Biochemist: The target is a CopC domain-containing protein from Rhizobium.

Target sequence: MKSAAPADKSTVTGSPSELDLTFTESLNLKFSGVKLTGPDKTAVKLGDPGLTRNDKVLIVPVSSPLGSGTYTVEWHVLSTDGHKTNGSYTFTVKP

Starting nanobody, numbered sequentially along the chain: EVQLVESGGGVVQPGGSLRLSCVASRIAVRDNVMAWYRQTPGNQRDWLATIWLDGRINYADSVKGRFTVSRDNAKNTVYLQMNSLRPEDTALYYCRDLDTQYWGQGTLVTVSS

A model of the two together, with the target as the first chain:
């Protein structure tokens, strides 16, 4: 993963509208995904993911506003050249 | 370079309908991931809907069933049909090209009796 918005270990004011995960290689959407865990370690429902035109940015809509606290993003991707990678990062929402 | 121009906003009564237009320049709406957002004063922009390249459309829970997105490739335009409008839908509405990250300037929708 090249970068994310919200960024790893960042603090944002108010709920983000989406999670944007940027990669250096094109992704296969069918085998790529994101899970979001809230501050109480419960799963947070997200919208269905999609890719930008170049297939390198995984966009996951936040379908309902997030409350305050620290969130954990767990991601897994399959690149179109066959590489599988995964990782996790955090961001914090404050009012 | 890229320009997105929203129009169709106005004042409408609760329960009414409006259709917003987003006319694009320097990109083709058929070849870009397009989305709609809205913003109320003092708040962040809220995501409403995304139309993906394969034609899938996702909606935020707050507007699902009331708002519909469509594209007219010949006019290079994305539409947001808003039905059953409520006072809480009052906002500045933006379209966005998610591939280039460009935003439109917004069109104001006011829902009041």
């Amino acid at each position: 993963m090249k970068s994310a918005a919200p960024a790893d270990k960042s603090t944002v004011t108010g709920s983000p509208s989406e999670l944007d995960l940027t990669f250096t290689e094109s992704l296969n959407l069918k085998f790529s995904g994101v899970k979001l865990t809230g501050p109480d370690k419960t799963a947070v429902k997200l919208g269905d993911p999609g890719l930008t035109r170049n297939d390198k940015v995984l966009i996951v809509p936040v379908s309902s506003p997030l409350g305050s606290g620290t969130y954990t993003v767990e991601w897994h991707v399959l690149s179109t050249d066959g590489h599988k990678t995964n990782g996790s990062y955090t961001f914090t929402v404050k009012p | 370079e890229v320009q997105l121009v929203e129009s169709g906003g106005g004042v409408v009564q609760p329960g009414g309908s409006l259709r917003l237009s987003c006319v694009a320049s320097r990109i083709a709406v058929r070849d870009n991931v397009m989305a709609w957002y809205r913003q109320t004063p003092g708040n962040q922009r809220d995501w409403l809907a995304t139309i993906w390249l394969d034609g899938r459309i996702n909606y935020a829970d707050s507007v699902k069933g009331r708002f519909t997105v469509s594209r007219d490739n010949a006019k290079n335009t994305v539409y947001l049909q808003m039905n059953s409008l409520r006072p809480e839908d009052t906002a500045l509405y933006y379209c966005r090209d998610l591939d280039t990250q460009y935003w439109g300037q917004g069109t104001l929708v006011t829902v009041s009796s």

Structural biologist: Every structure and outcome here is computed, and none has been confirmed by experiment.

Biochemist: What happens with D to W at position 31, N to Y at position 32 and W to I at position 52?

Structural biologist: Predicted binding is much weaker, with no reliable pose. In the starting nanobody, our reference, CDR1's D31 grazes target R53 and N32 hydrogen-bonds to it, while CDR2's W52 rests on target G50 and I59. Crowding near the arginine or losing the broad ring could matter, but the swaps can't be separated.

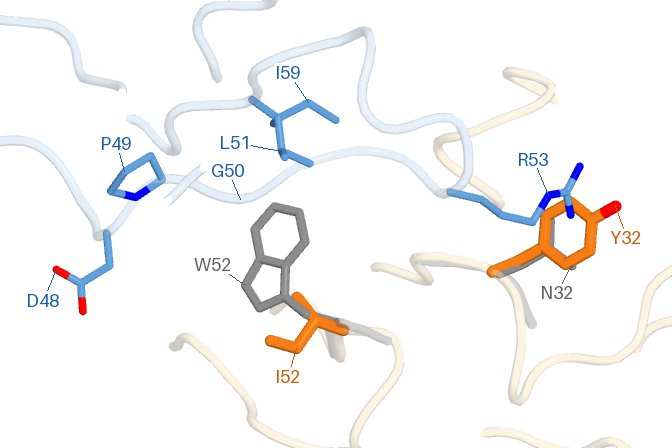
The swaps at binder positions 52 and 32 are overlaid on the reference pose near target G50, R53 and I59, with old side chains gray, new ones orange and target residues blue. Each close-up shows one of several predicted models, with close polar atoms joined by dashes; a bond that most other predictions lack is treated as absent in the text.

Biochemist: And R to G at position 56, in CDR2?

Structural biologist: The modelled interface deteriorates sharply. Binder R56 hydrogen-bonds to the backbone of P49 in a target loop. Glycine has no side chain to reach it and may also loosen CDR2, which could explain why no convincing complex emerges.

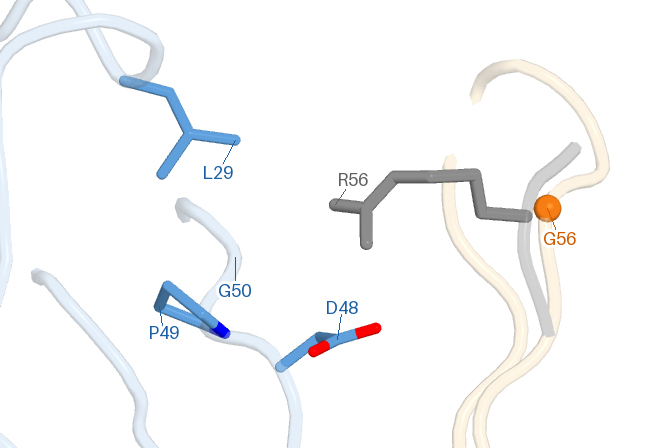
R to G at binder position 56 is overlaid on the reference pose beside target D48, P49 and G50.

Biochemist: What about D to E at position 31?

Structural biologist: Predicted affinity is essentially unchanged, so the reference stays. Where aspartate only brushes target R53, glutamate hydrogen-bonds to it through its own backbone. The longer side chain keeps the negative charge but forms no salt bridge.

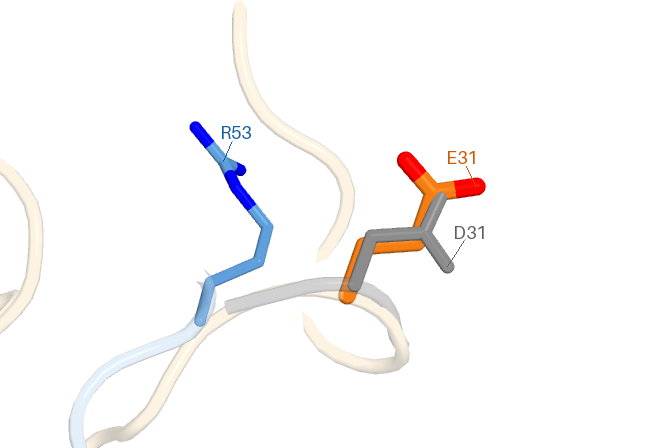
D to E at binder position 31 is shown with target R53.

Biochemist: How about L to F at position 53, R to K at position 56 and D to S at position 99?

Structural biologist: That design is predicted to bind far worse, and its placement is uncertain. In the reference, binder L53 and CDR3's D99 both lie against target R53, and D99 also hydrogen-bonds to its backbone. Lysine keeps binder R56's charge but has less reach toward target P49. Any of these changes could contribute.

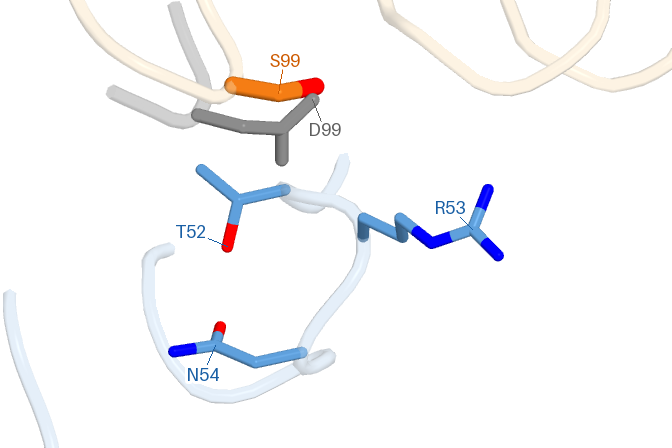
D to S at binder position 99 is shown near target T52, R53 and N54.

Biochemist: Suppose we take L to Y at position 53, R to L at position 56 and D to Q at position 99.

Structural biologist: Predicted affinity decreases steeply, leaving no trustworthy pose. Leucine's side chain cannot donate the hydrogen bond to target P49, while tyrosine adds bulk and glutamine removes a negative charge beside target R53. I can't assign the loss to one swap.

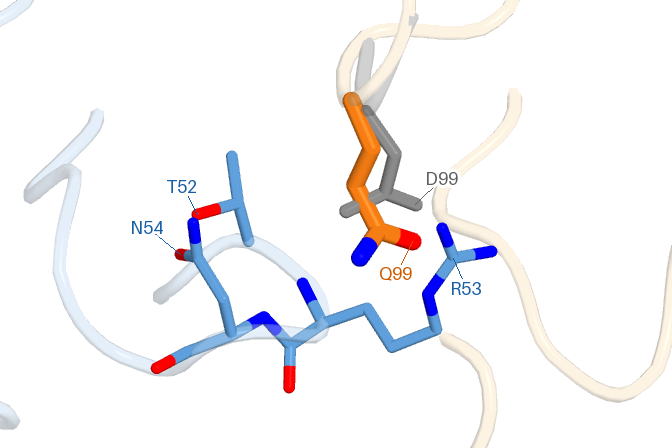
D to Q at binder position 99 is overlaid on the reference pose near target T52, R53 and N54.

Biochemist: What does W to F at position 52 do alone?

Structural biologist: It is expected to give a much weaker binder, without a dependable docking position. Tryptophan covers target G50 and I59, and a glycine lets a flat ring lie close to the backbone. Phenylalanine is aromatic too, so the larger ring system probably matters.

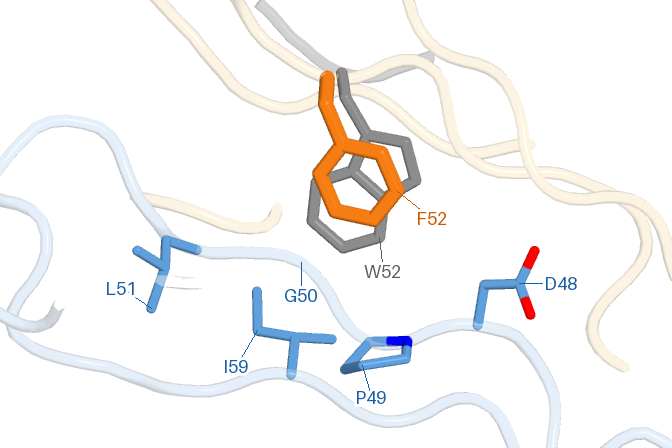
W to F at binder position 52 is shown near target P49, G50 and I59.

Biochemist: In CDR3, what about R to Y at position 96?

Structural biologist: The modelled interface deteriorates severely. Binder R96 forms a salt bridge with E18 on a target strand. Tyrosine can donate a hydrogen bond but lacks the positive charge, a likely reason the nanobody finds no clear pose.

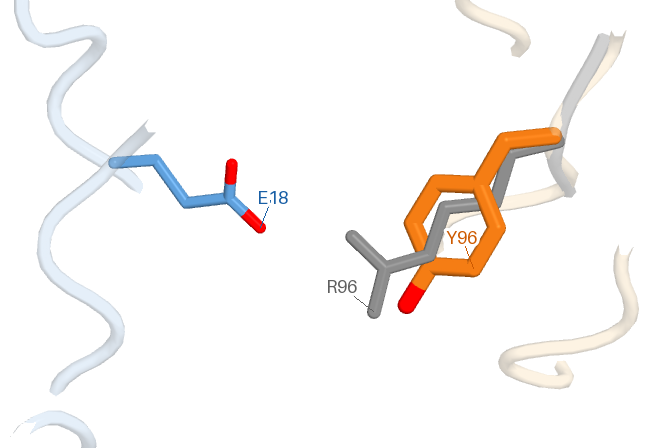
R to Y at binder position 96 is overlaid on the reference pose beside target E18.

Biochemist: And R to L at position 96?

Structural biologist: Predicted binding is again far weaker, with the pose unresolved. Leucine offers target E18 neither charge nor a hydrogen bond. Both single swaps here suggest that the salt bridge helps anchor the nanobody.

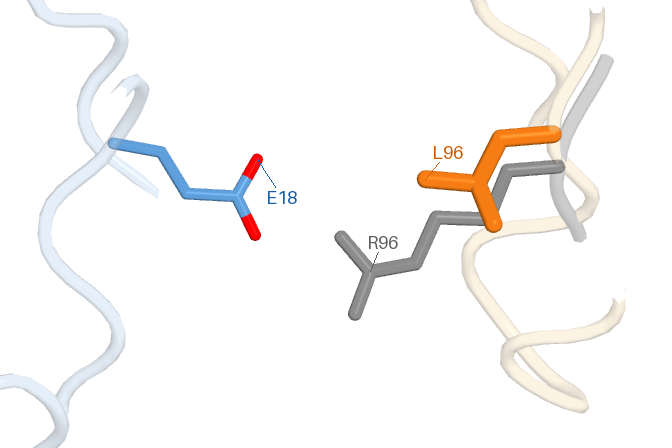
R to L at binder position 96 is shown with target E18.

Biochemist: What does D to S at position 99 do by itself?

Structural biologist: Predicted affinity decreases greatly, and no credible pose remains. Serine is shorter and neutral, so it may neither reach the backbone of target R53 nor complement that residue's charge. This swap is damaging even without its earlier partners.

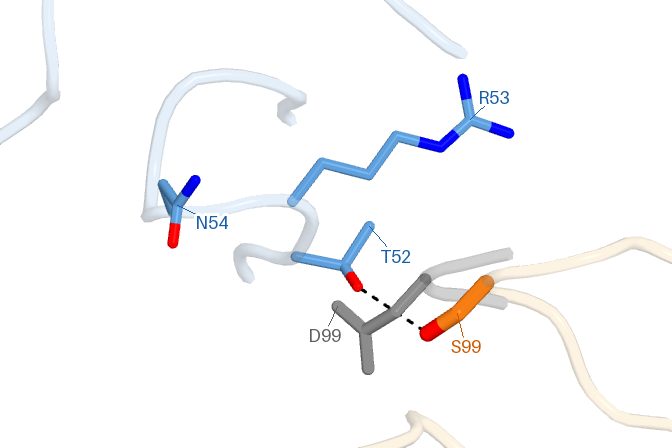
D to S at binder position 99 is shown alongside target T52, R53 and N54.

Biochemist: How do R to K at position 96, L to I at position 98 and D to Q at position 99 fare?

Structural biologist: Together they are predicted to bind much worse, with no settled orientation. They alter the salt bridge to target E18, binder L98's packing against target I59, and the hydrogen bond to target R53. Lysine keeps the charge and isoleucine stays hydrophobic, but this design can't show whether either is tolerated alone.

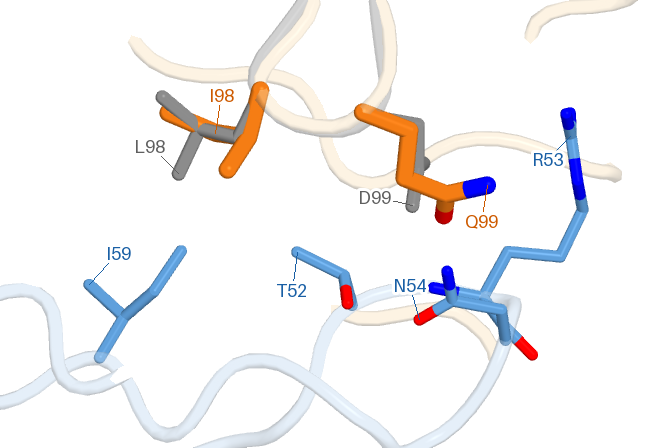
The swaps at binder positions 99 and 98 are overlaid on the reference pose near target T52, R53 and I59.

Biochemist: What about N to V at position 58, in CDR2?

Structural biologist: The modelled interface improves greatly, and this becomes the reference. Asparagine hardly reaches target D48, whereas valine sits against it. Binder W52 adds packing on target P49, and framework D61 gains a salt bridge with target K45. Framework R45 and W47 lose their contacts with target S17, and D61 its hydrogen bond to target S64. The compact side chain may let CDR2 settle closer to the target loop.

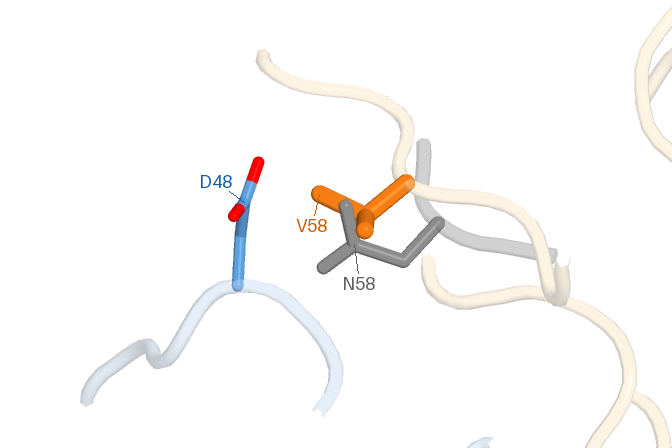
N to V at binder position 58 is shown with target D48.

Biochemist: On that reference, what does L to K at position 53 do?

Structural biologist: Predicted affinity increases, so lysine is carried forward. It gives up leucine's packing on target R53 and only skims target L51 and D55, which hardly explains the gain. Elsewhere, binder W52 reaches target P61, V58 meets target G47, and D61 forms a backbone hydrogen bond with target S63. Binder D31, Y37 and W47 each lose a contact, so the benefit may come from a small repositioning.

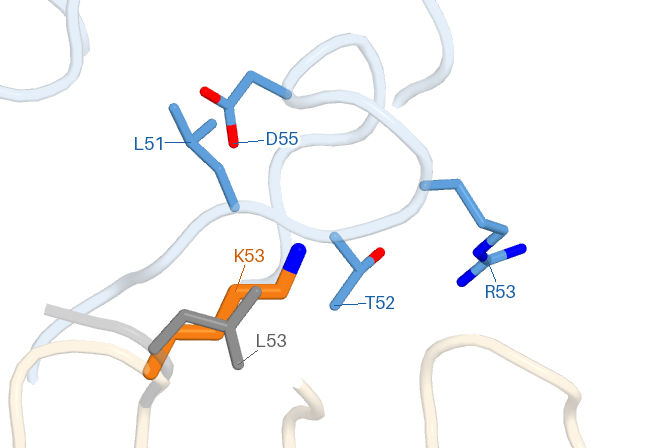
L to K at binder position 53 is shown near target L51, R53 and D55.

Biochemist: And R to D at position 56, D to F at position 99 and Q to N at position 101?

Structural biologist: That is expected to be a far weaker binder, and it can't be placed reliably. Aspartate reverses the charge of the binder residue bonding to target P49. Phenylalanine cannot reproduce binder D99's side-chain hydrogen bond, while binder Q101 only grazes target R53 to begin with. The earlier single swaps make positions 56 and 99 the likelier causes.

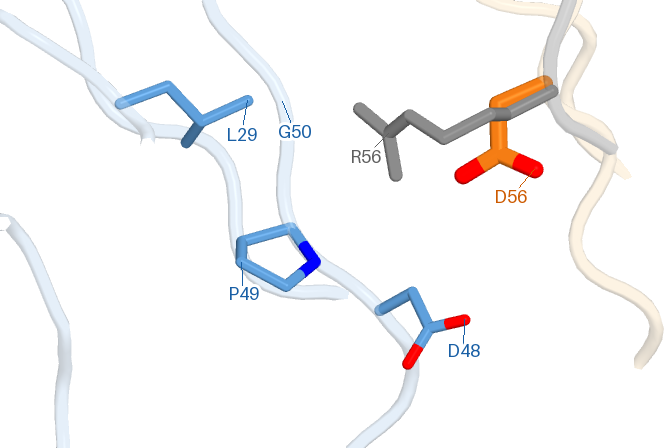
R to D at binder position 56 is overlaid on the reference pose near target D48, P49 and G50.

Biochemist: What comes of D to E at position 31, K to L at position 53 and V to S at position 58?

Structural biologist: This design is predicted to bind better and becomes the reference. Binder E31 gains a backbone hydrogen bond to target R53, and the restored leucine packs there again. Serine trades valine's packing on target G47 for a hydrogen bond to the backbone of target D48. Binder N32 regains its bond to target R53, and Y37 and R45 return to target S17, though D61 loses contacts with target S63 and S64. The credit belongs to the combination, since glutamate alone made no clear difference earlier and leucine reverses a helpful swap.

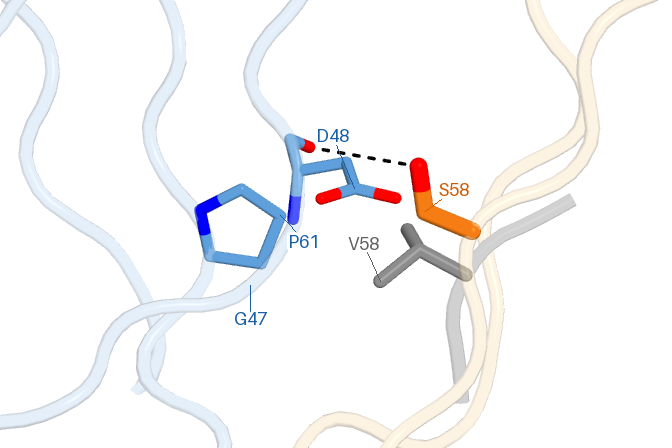
V to S at binder position 58 is shown near target G47, D48 and P61.

Biochemist: How about E to D at position 31, D to E at position 99 and T to Y at position 100?

Structural biologist: Predicted binding is much weaker, although a pose persists. Binder E99 keeps the hydrogen bond to target R53's backbone but packs on target T52 instead. Neither D31 nor Y100 holds a steady contact, and T100 had none either. Binder Q101 gains a hydrogen bond to target D20, but N32 and L53 let go of target R53, and R45 of target S17. The thinner contact around the target arginine may explain the loss.

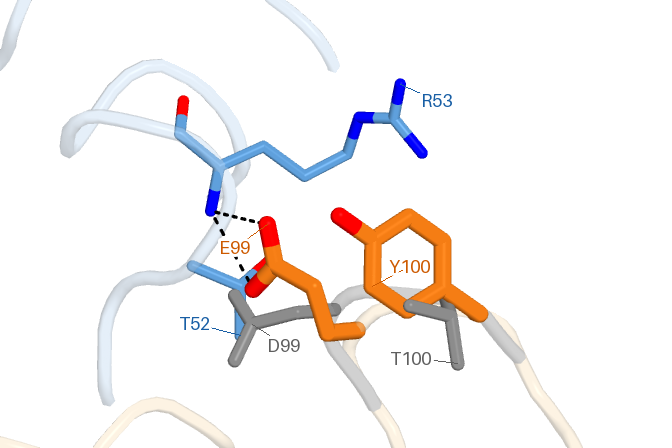
The swaps at binder positions 99 and 100 are shown near target T52 and R53.

Biochemist: And R to F at position 56, S to T at position 58 and D to K at position 99?

Structural biologist: The modelled interface deteriorates drastically, with no believable complex. Phenylalanine can't replace the hydrogen bond to target P49, and lysine brings a positive charge toward target R53. Threonine keeps a hydroxyl that might still reach target D48, but its own effect is hidden.

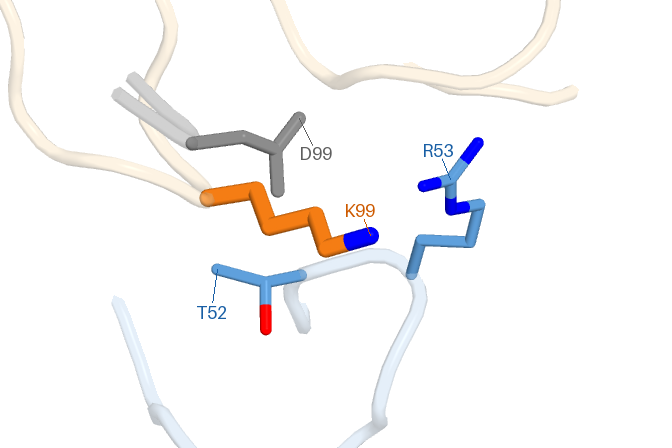
D to K at binder position 99 is shown near target T52 and R53.

Biochemist: Which design is best overall?

Structural biologist: The one differing from the start by D to E at position 31 and N to S at position 58. It is predicted to bind far better than the starting nanobody, with a confidently modelled interface.

Final sequence: EVQLVESGGGVVQPGGSLRLSCVASRIAVRENVMAWYRQTPGNQRDWLATIWLDGRISYADSVKGRFTVSRDNAKNTVYLQMNSLRPEDTALYYCRDLDTQYWGQGTLVTVSS

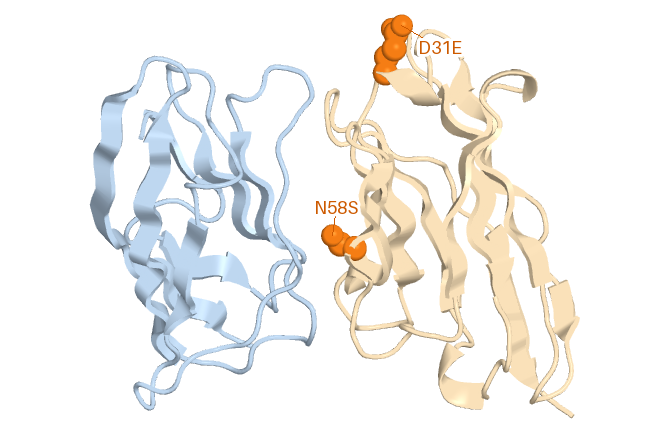
The final complex shows the target in pale blue, the binder in pale orange and the side chains that differ from the start as orange spheres.

Biochemist: What does this target want from a binder?

Structural biologist: The predictions favor a broad tryptophan at binder position 52 over target P49, G50 and I59, an arginine at 56 bonding to the backbone of target P49, an arginine at 96 pairing with target E18, and an aspartate at 99 against target R53. Every single swap tried at those positions greatly weakens predicted binding.

Beside target D48, they favor a compact residue at binder position 58, either valine for packing or, in combination, serine for hydrogen bonding. Positions 31 and 53 have more latitude, though E31, N32 and L53 together surround target R53 in the best design. Binder L98 covers target I59, and framework Y37, W47 and D61 meet target E18, P61 and K45 respectively, but none of these is tested alone.

The predictions argue against shrinking the tryptophan, removing either arginine's charge or replacing the aspartate, even where the substitute looks chemically similar.